Mutating a helical minibinder against a bacterial FeS assembly SUF system protein

A leucine at the very end of the target chain offers a binder both a greasy side chain and a polar backbone. It belongs to a bacterial FeS assembly SUF system protein, where it borders a site made of helices and loops. The binding effects described here may be plausible, but they and the structures behind them are computed, not measured.

Target sequence: MEPLRRRFPLGAATGEGGEVAPTPAAPPHPGGGPPGTCAPACEPLRQRVIAALHTVHDPELPADLVELGLVYRLDVEAGGQVAIAMTLTAPGCPVAQTFPGEVEQTVRQVAGVTEAKVTLVWDPPWGPDRMSQVARLQVGML

Starting minibinder: QSIEKYLRGLSPKKAKVALKVLKEFEDELSEEDMEFFARFIRDPRENYGELKRYMKNLEFHELFRRMMYKMAEELNQ

Backbone model:
């Protein structure tokens, strides 16, 4: 189909050298999915939130937010409070003004969620190396 | 109608894996679903709009994700 570089303008072609350390992420969650905190009792709620996040798709790339690696952190508390740190595929993306609200609304519709907050973060910058193998397949890298 | 016809245009490795995945899930798929899966694998960007409409059906959404995970797993070997 199309070459990978046309599907990932600029960011995919300008990766950092090996000496730049990214901001440490939260420890991997034992149940898989985005890193973050969740007590074992909250795991069913966390899985419902992850399923909902899988329904939110990037407007340009044919993959969902979770598979693209755009969700940097997912915290779920016992009272149903959900905090999400996420990024976008490029700085200055026009959807930055509206996309966090769309994600918040999607998560807020999940049964058991009492509050949802999405924070956009830009460090570390997103790159194609954050995509899952599924996302790589869907965007044509495999 | 043979599933193999839908896999034309794919690299030999991708076609082999896609066929394996389609056969593994064939009891859960209609012919229309199999045809869509093959079209999507062949040209994901062209079929992304249709994928988003398909994903409103939650049962298909989960089935499709399972197939994609299997596909990616097999291609990574």
């Amino acid at each position: 189909m199309e070459p990978l570089r046309r599907r990932f303008p600029l960011g995919a072609a300008t990766g950092e050298g090996g000496e730049v350390a990214p901001t440490p992420a939260a420890p991997p969650h034992p149940g898989g999915g985005p890193p973050g905190t969740c007590a074992p009792a909250c795991e069913p709620l966390r899985q419902r939130v992850i399923a909902a996040l899988h329904t939110v798709h990037d407007p340009e790339l044919p993959a969902d937010l979770v598979e693209l690696g755009l969700v940097y952190r997912l915290d779920v508390e016992a009272g149903g409070q959900v905090a999400i740190a996420m990024t976008l595929t490029a700085p200055g993306c026009p959807v930055a003004q509206t996309f966090p609200g769309e994600v918040e609304q999607t998560v807020r519709q999940v049964a058991g969620v009492t509050e949802a907050k999405v924070t956009l973060v830009w460090d570390p910058p997103w790159g194609p190396d954050r995509m899952s193998q599924v996302a790589r397949l869907q965007v044509g890298m495999l | 109608q043979s599933i193999e016809k839908y896999l034309r245009g794919l690299s030999p490795k991708k076609a082999k894996v896609a066929l394996k995945v389609l056969k593994e899930f064939e009891d859960e798929l209609s012919e229309e679903d199999m045809e869509f899966f093959a079209r999507f694998i062949r040209d994901p960007r062209e079929n992304y709009g249709e994928l988003k409409r398909y994903m409103k059906n939650l049962e298909f959404h989960e089935l499709f994700r399972r197939m994609m995970y299997k596909m990616a797993e097999e291609l990574n070997q």

At the outset, binder helices 3 and 5 meet the target's helical patch of Q133, V134, L137 and Q138. Helix 5 also reaches target H54, T55 and E67, while helix 4 lies against the target loop from H57 to P62. Each step mutates the parent sequence, meaning the best design so far, and is compared with it. Mutated positions are always the binder's.

The first step combines F40Y and Y48M. F40 rests on target Q138, while Y48 lies against target H57, L61 and P62 and hydrogen bonds to the backbone of D58 and L61. The variant comes out behind in the prediction, with no reliable placement on the target. Methionine has neither tyrosine's ring nor its hydroxyl, so losing the grip on the loop is a plausible cause, though F40Y may contribute.

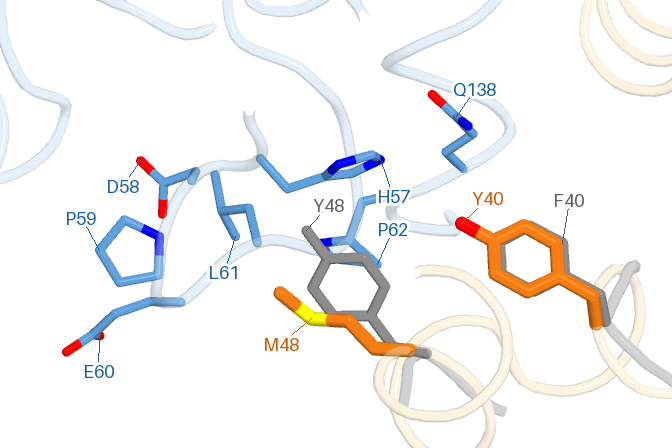
Y48M and F40Y near target H57 to P62 and Q138, with old side chains in gray, new ones in orange and target residues in blue. Only one of the repeated predictions is pictured each time, with dashes for its possible hydrogen bonds; only those that persist from model to model count as bonds in the text.

Next come M68N and L75I. M68 spans target V134, L137 and Q138, and L75 only grazes L137. Predicted binding is weaker, and the binder's position becomes uncertain. A short, polar asparagine probably covers this largely nonpolar patch poorly, although its effect cannot be separated from that of L75I.

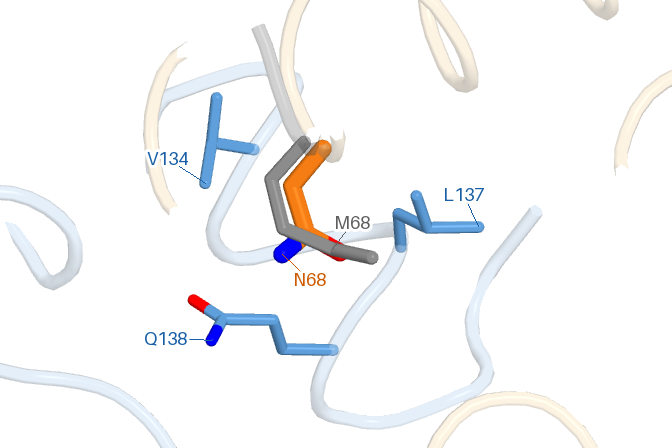
M68N beside target V134, L137 and Q138.

K14R, F40S and R65L go in together. K14 hydrogen bonds to the backbone of target L142, F40 leans on Q138, and R65 both touches and hydrogen bonds to H54. The prediction is about level, so the parent sequence stays. In a shifted pose, R14 keeps the L142 bond, S40 makes no lasting contact, and L65 lies against target H54 and E67. Binder L51 gains target P62 while binder A72 loses V134, so gains and losses may cancel.

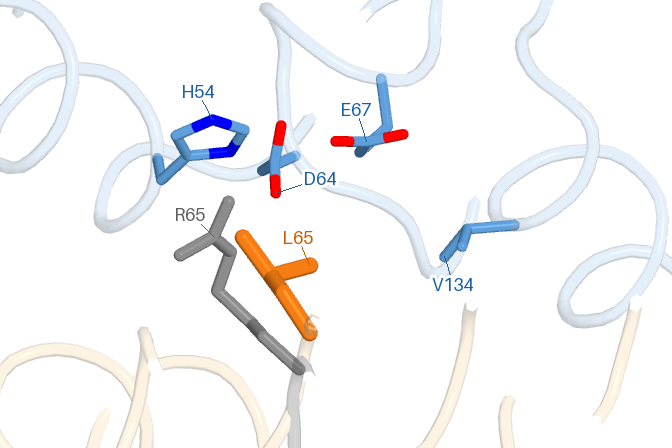
R65L with target H54, D64, E67 and V134.

I41M changes a residue that sits against target L137. Predicted binding is essentially unchanged, and the mutation is not kept. M41 touches the same leucine, while binder M68 loses its contact there. Either nonpolar side chain seems to serve at 41.

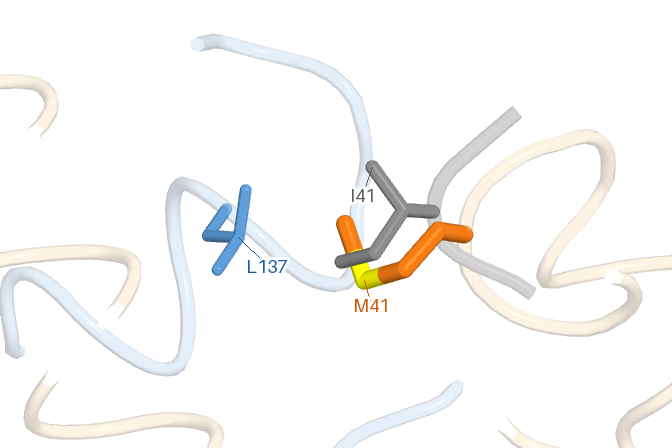
I41M next to target L137.

M55S alters a helix 4 residue that has no sustained contact with the target. The variant is a far better predicted binder and becomes the parent sequence. S55 makes no regular contact either, but the neighboring interface rearranges. Binder R45 gains a hydrogen bond to the backbone of target E60, and Y48 trades its L61 contact and its backbone bonds to D58 and L61 for a contact and a backbone bond with A63. The effect looks indirect: a smaller side chain may let helix 4 settle differently against the loop.

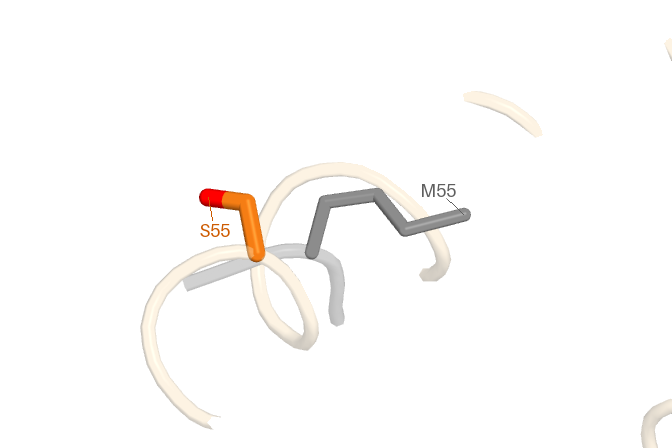
M55S, with no target residue close enough to be drawn.

The following step pairs K14R with H61S. In the current parent sequence, K14 just brushes target L137 and L142, and H61 is in slight contact with H54. This pair comes out ahead in the prediction and is carried forward. R14 hydrogen bonds to the L142 backbone, S61 has no persistent partner, and binder S55 gains a hydrogen bond to target H57. Arginine's reach and multiple donors may suit the chain end, but K14R was also part of an earlier neutral step and cannot take sole credit.

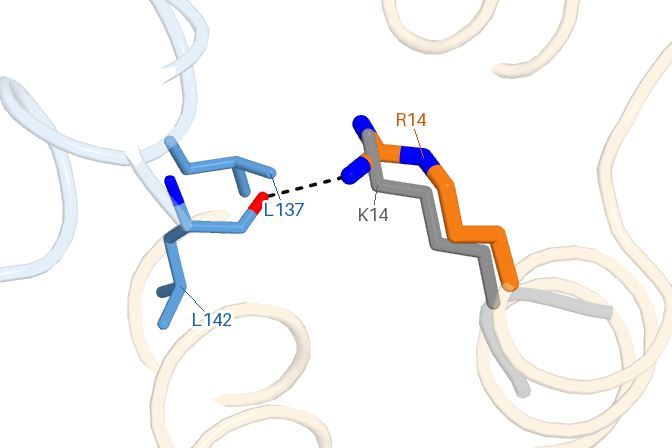
K14R near target L137 and L142.

R14K and R65D replace two arginines, one bonded to the backbone of target L142 and the other resting on H54. Predicted binding is much weaker, and no dependable pose emerges. Aspartate would bring a negative charge near target D64 and E67, and repulsion there would fit the earlier tolerance of uncharged leucine. Giving up the arginine at 14 may add to the loss.

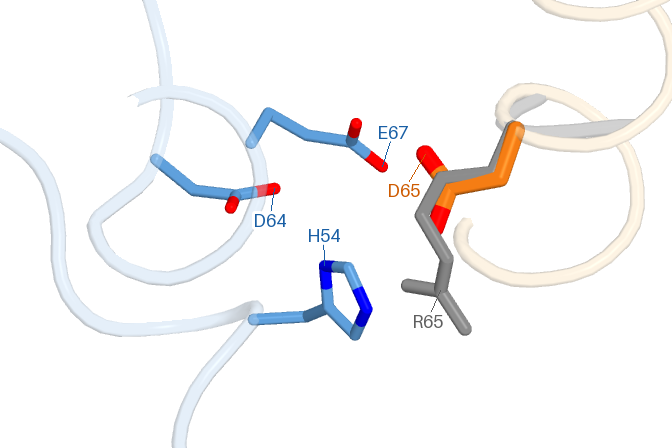
R65D laid onto the earlier pose, with target H54, D64 and E67.

Another step combines R45L and A72K. R45 bonds to the backbone of target E60 and touches P62, while A72 sits against Q133. The result is a far poorer predicted binder that cannot be placed with confidence. Leucine cannot make the side-chain hydrogen bond, and a long, charged lysine may fit badly beside target V134 and L137. Either could be responsible.

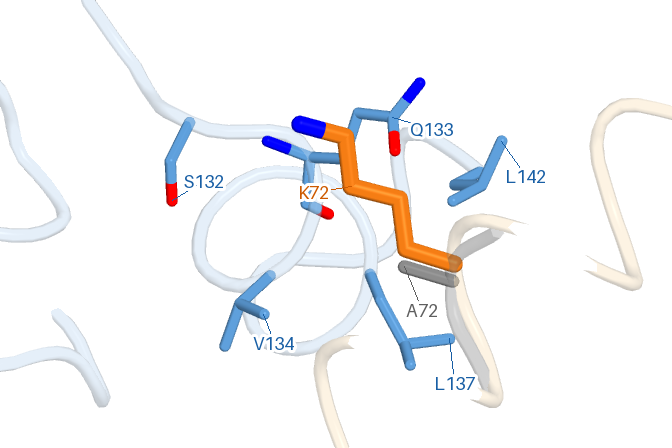
A72K laid onto the earlier pose, with target Q133, V134, L137 and L142.

R65L returns, now with M68I. R65 lies on target H54, and M68 covers V134, L137 and Q138. The design falls far behind in the prediction and has no well-defined binding position. Since L65 was tolerated in another setting, suspicion leans toward M68I. Isoleucine is nonpolar but shorter and branched near the backbone, so this site may need methionine's flexible reach, which asparagine also lacks.

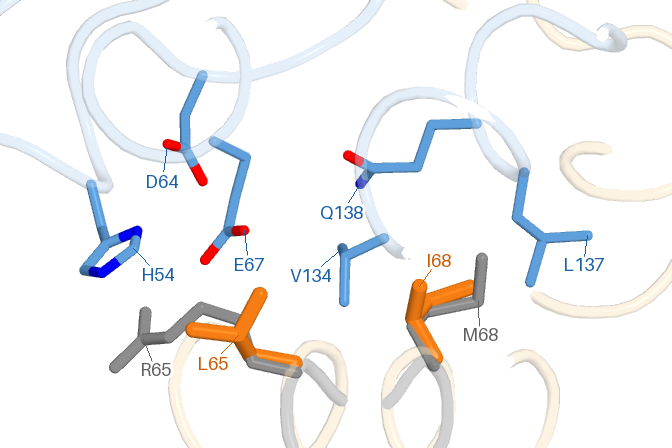
M68I and R65L with target H54, E67, V134, L137 and Q138.

P44L, R45E and E73S are tested as a set. P44 touches target Q138, R45 holds the loop at E60 and P62, and E73 skims Q133. Predicted binding weakens sharply, leaving the pose unresolved. Like leucine before it, glutamate at 45 cannot donate the backbone hydrogen bond, and it also puts a negative charge near target E60. Replacing the compact proline may disturb the start of helix 4 as well.

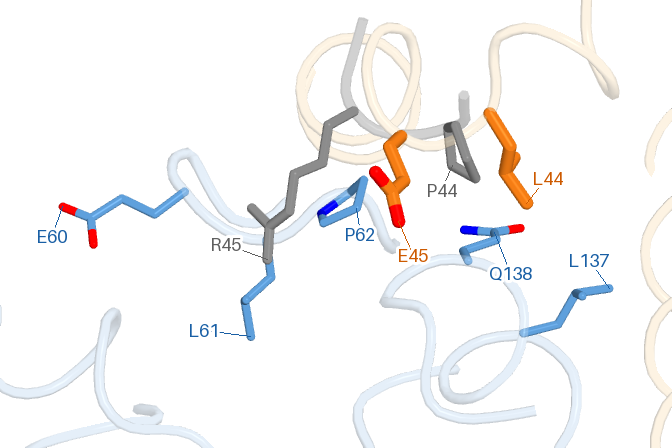
P44L and R45E laid onto the earlier pose, with target E60, L61, P62, L137 and Q138.

Then come P44E, R65L and N76L, at residues touching target Q138, H54, and Q133 with L142, respectively. This variant is a much poorer predicted binder, without a trustworthy pose. Both proline replacements have now accompanied large losses, hinting that its shape matters, but neither was tested alone. Leucine at 76 also removes an amide suited to the polar Q133.

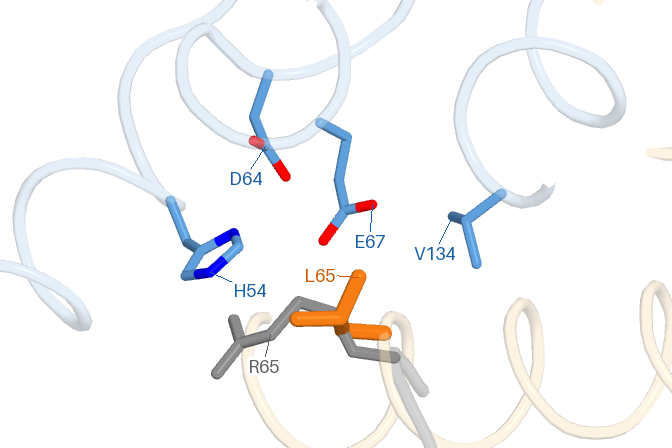
R65L among target H54, D64, E67 and V134.

F40Y is revisited alongside M71I. F40 contacts target Q138, and M71 contacts L137. The pair comes out well behind in the prediction. Yet both contacts survive, Y40 adds a hydrogen bond to Q138, and binder L58 gains target A51. Elsewhere, binder Y48 loses its packing with target A63 and S55 its bond to H57. Those losses at the loop may matter, but the contacts do not explain so large a drop.

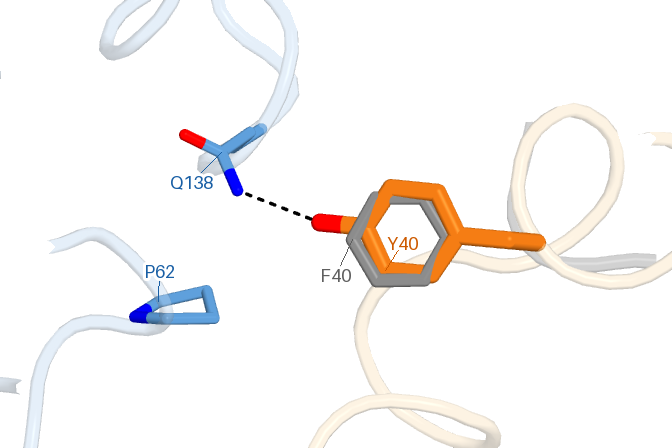
F40Y with target P62 and Q138, the old binder laid onto the new pose.

D27G, R42A and A72V arrive together. D27 and R42 have no regular target partners, and A72 touches only Q133. Predicted binding is stronger, and all three join the parent sequence. G27 and A42 remain out of contact, whereas V72 reaches target Q133, V134, L137 and L142. Binder L58 gains target A51, though Y48 lets go of A63 and S55 loses its H57 bond. Valine probably fills a small nonpolar space that alanine underfills and lysine would crowd, but the other two mutations could also help.

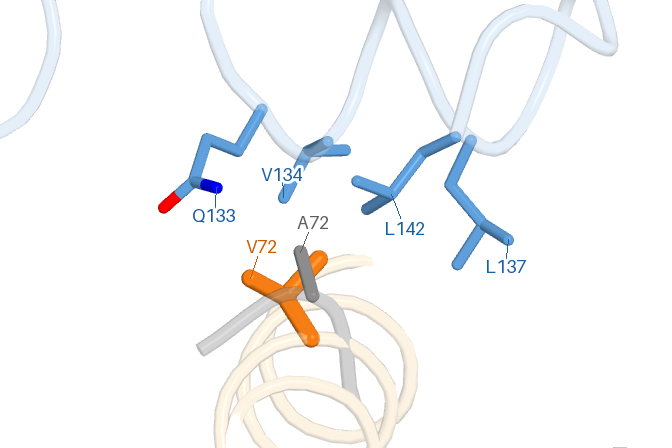
A72V among target Q133, V134, L137 and L142.

F64W enlarges a helix 5 ring that only grazes target Q138. The variant is a better predicted binder and becomes the parent sequence. W64 hydrogen bonds to Q138, presumably through the indole NH that phenylalanine lacks. The pose moves, with binder L51 leaving target H57 and binder M68 and L75 leaving L137, so the new bond appears to outweigh some lost packing.

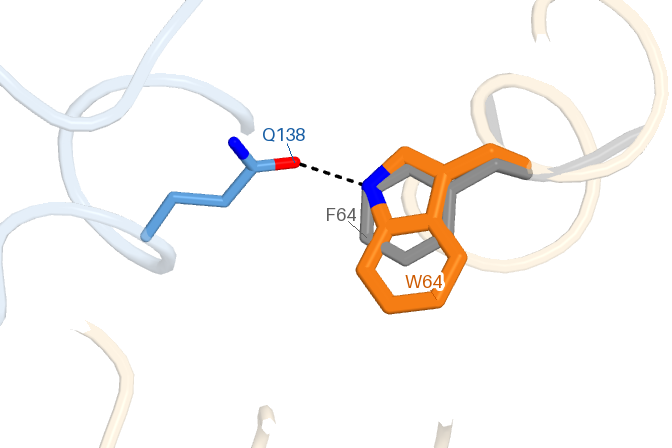
F64W beside target Q138, the old binder laid onto the new pose.

K70R swaps one positive side chain for another at a position with no enduring target contact. The prediction hardly moves, and K70 stays. R70 finds no partner either, which probably explains the indifference, although the pose shifts and binder L58 loses target T55.

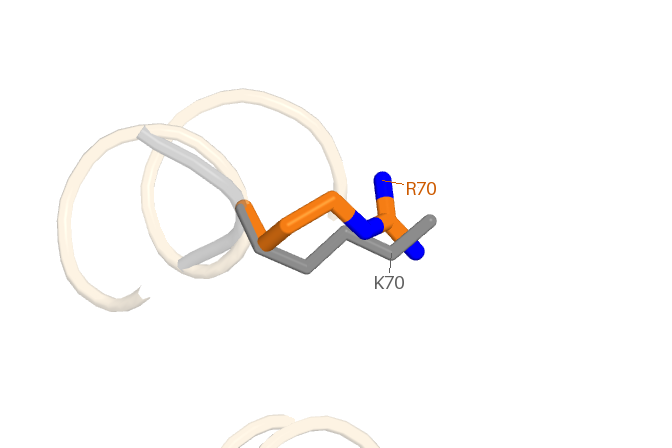
K70R with the old binder laid onto the new pose and no target residue near enough to draw.

W64H changes the residue that hydrogen bonds to target Q138. Predicted binding is weaker. H64 only just reaches Q138, and the shifted pose separates binder L58 from target T55. New contacts from binder R45, Y48 and M68 to target P62, A63 and L137, respectively, do not compensate. Histidine can donate a hydrogen bond, so the comparison with phenylalanine and tryptophan suggests that this position needs both a donor and a large ring to place it.

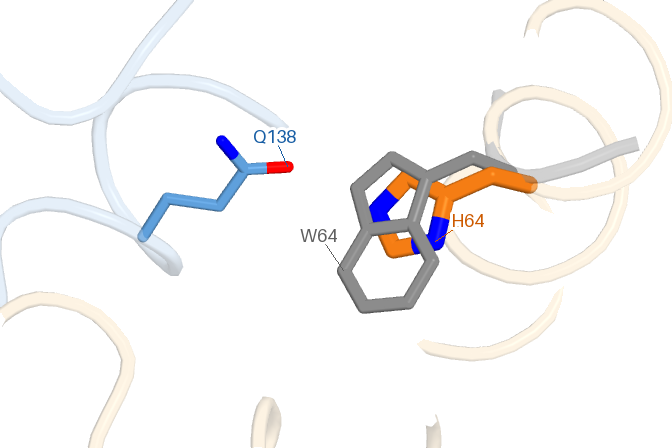
W64H beside target Q138.

L29E, S61A and E73R are combined. L29 and E73 have no settled target contacts, and S61 lightly touches H54 and T55. The variant comes out behind in the prediction. The pose shifts, but A61 makes the same light contacts and E29 and R73 gain none, so the contacts leave this loss unexplained.

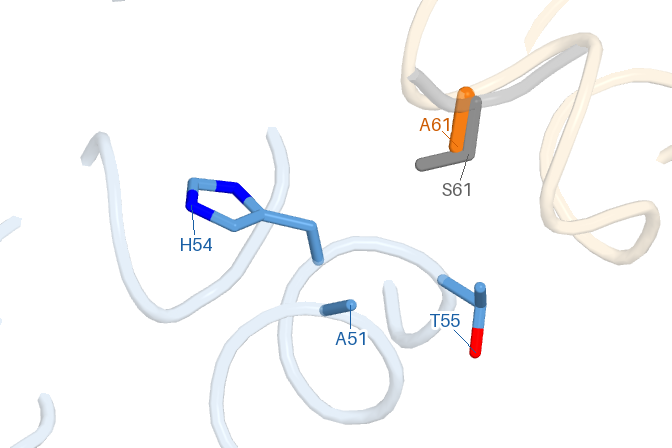
S61A near target A51, H54 and T55.

The best design overall is the one reached with F64W, carrying K14R, D27G, R42A, M55S, H61S, F64W and A72V. It is a far better predicted binder than the start, and its interface is modelled with confidence.

Final minibinder: QSIEKYLRGLSPKRAKVALKVLKEFEGELSEEDMEFFARFIADPRENYGELKRYSKNLEFSELWRRMMYKMVEELNQ

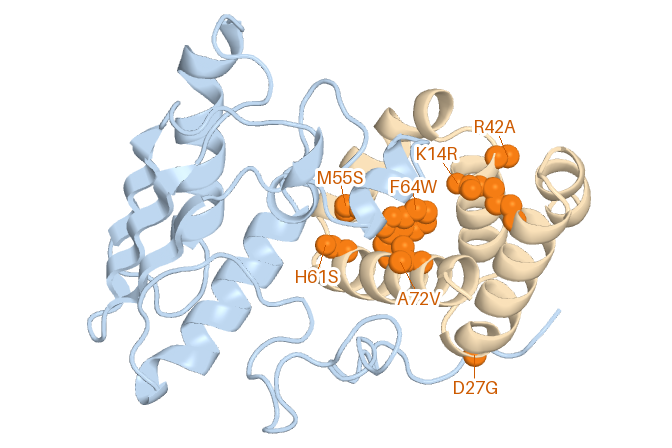
The whole final complex, with the target in pale blue, the binder in pale orange and side chains that differ from the start as orange spheres.

For this target, the predictions favor nonpolar cover over V134 and L137, from flexible methionines at binder 68 and 71 and a compact valine at 72. Around that patch they favor hydrogen bonds, from binder W64 to target Q138, N76 to Q133 and R14 to the L142 backbone, with F40 and P44 also resting on Q138. At the target loop, binder Y48 supplies a ring against H57, L61 and P62 and backbone bonds to D58 and L61, while K52 touches H57. Binder L58 meets target A51 and T55, R65 lies on H54, and D33 forms a salt bridge with R7. Serine is preferred to methionine at 55, apparently for indirect reasons.

The predictions argue against a smaller ring at 64. Less certainly, because the mutations came in groups, they discourage acidic residues at 45 and 65, lysine at 72, shorter side chains at 68, tyrosine at 40, and replacing P44, R45 or Y48.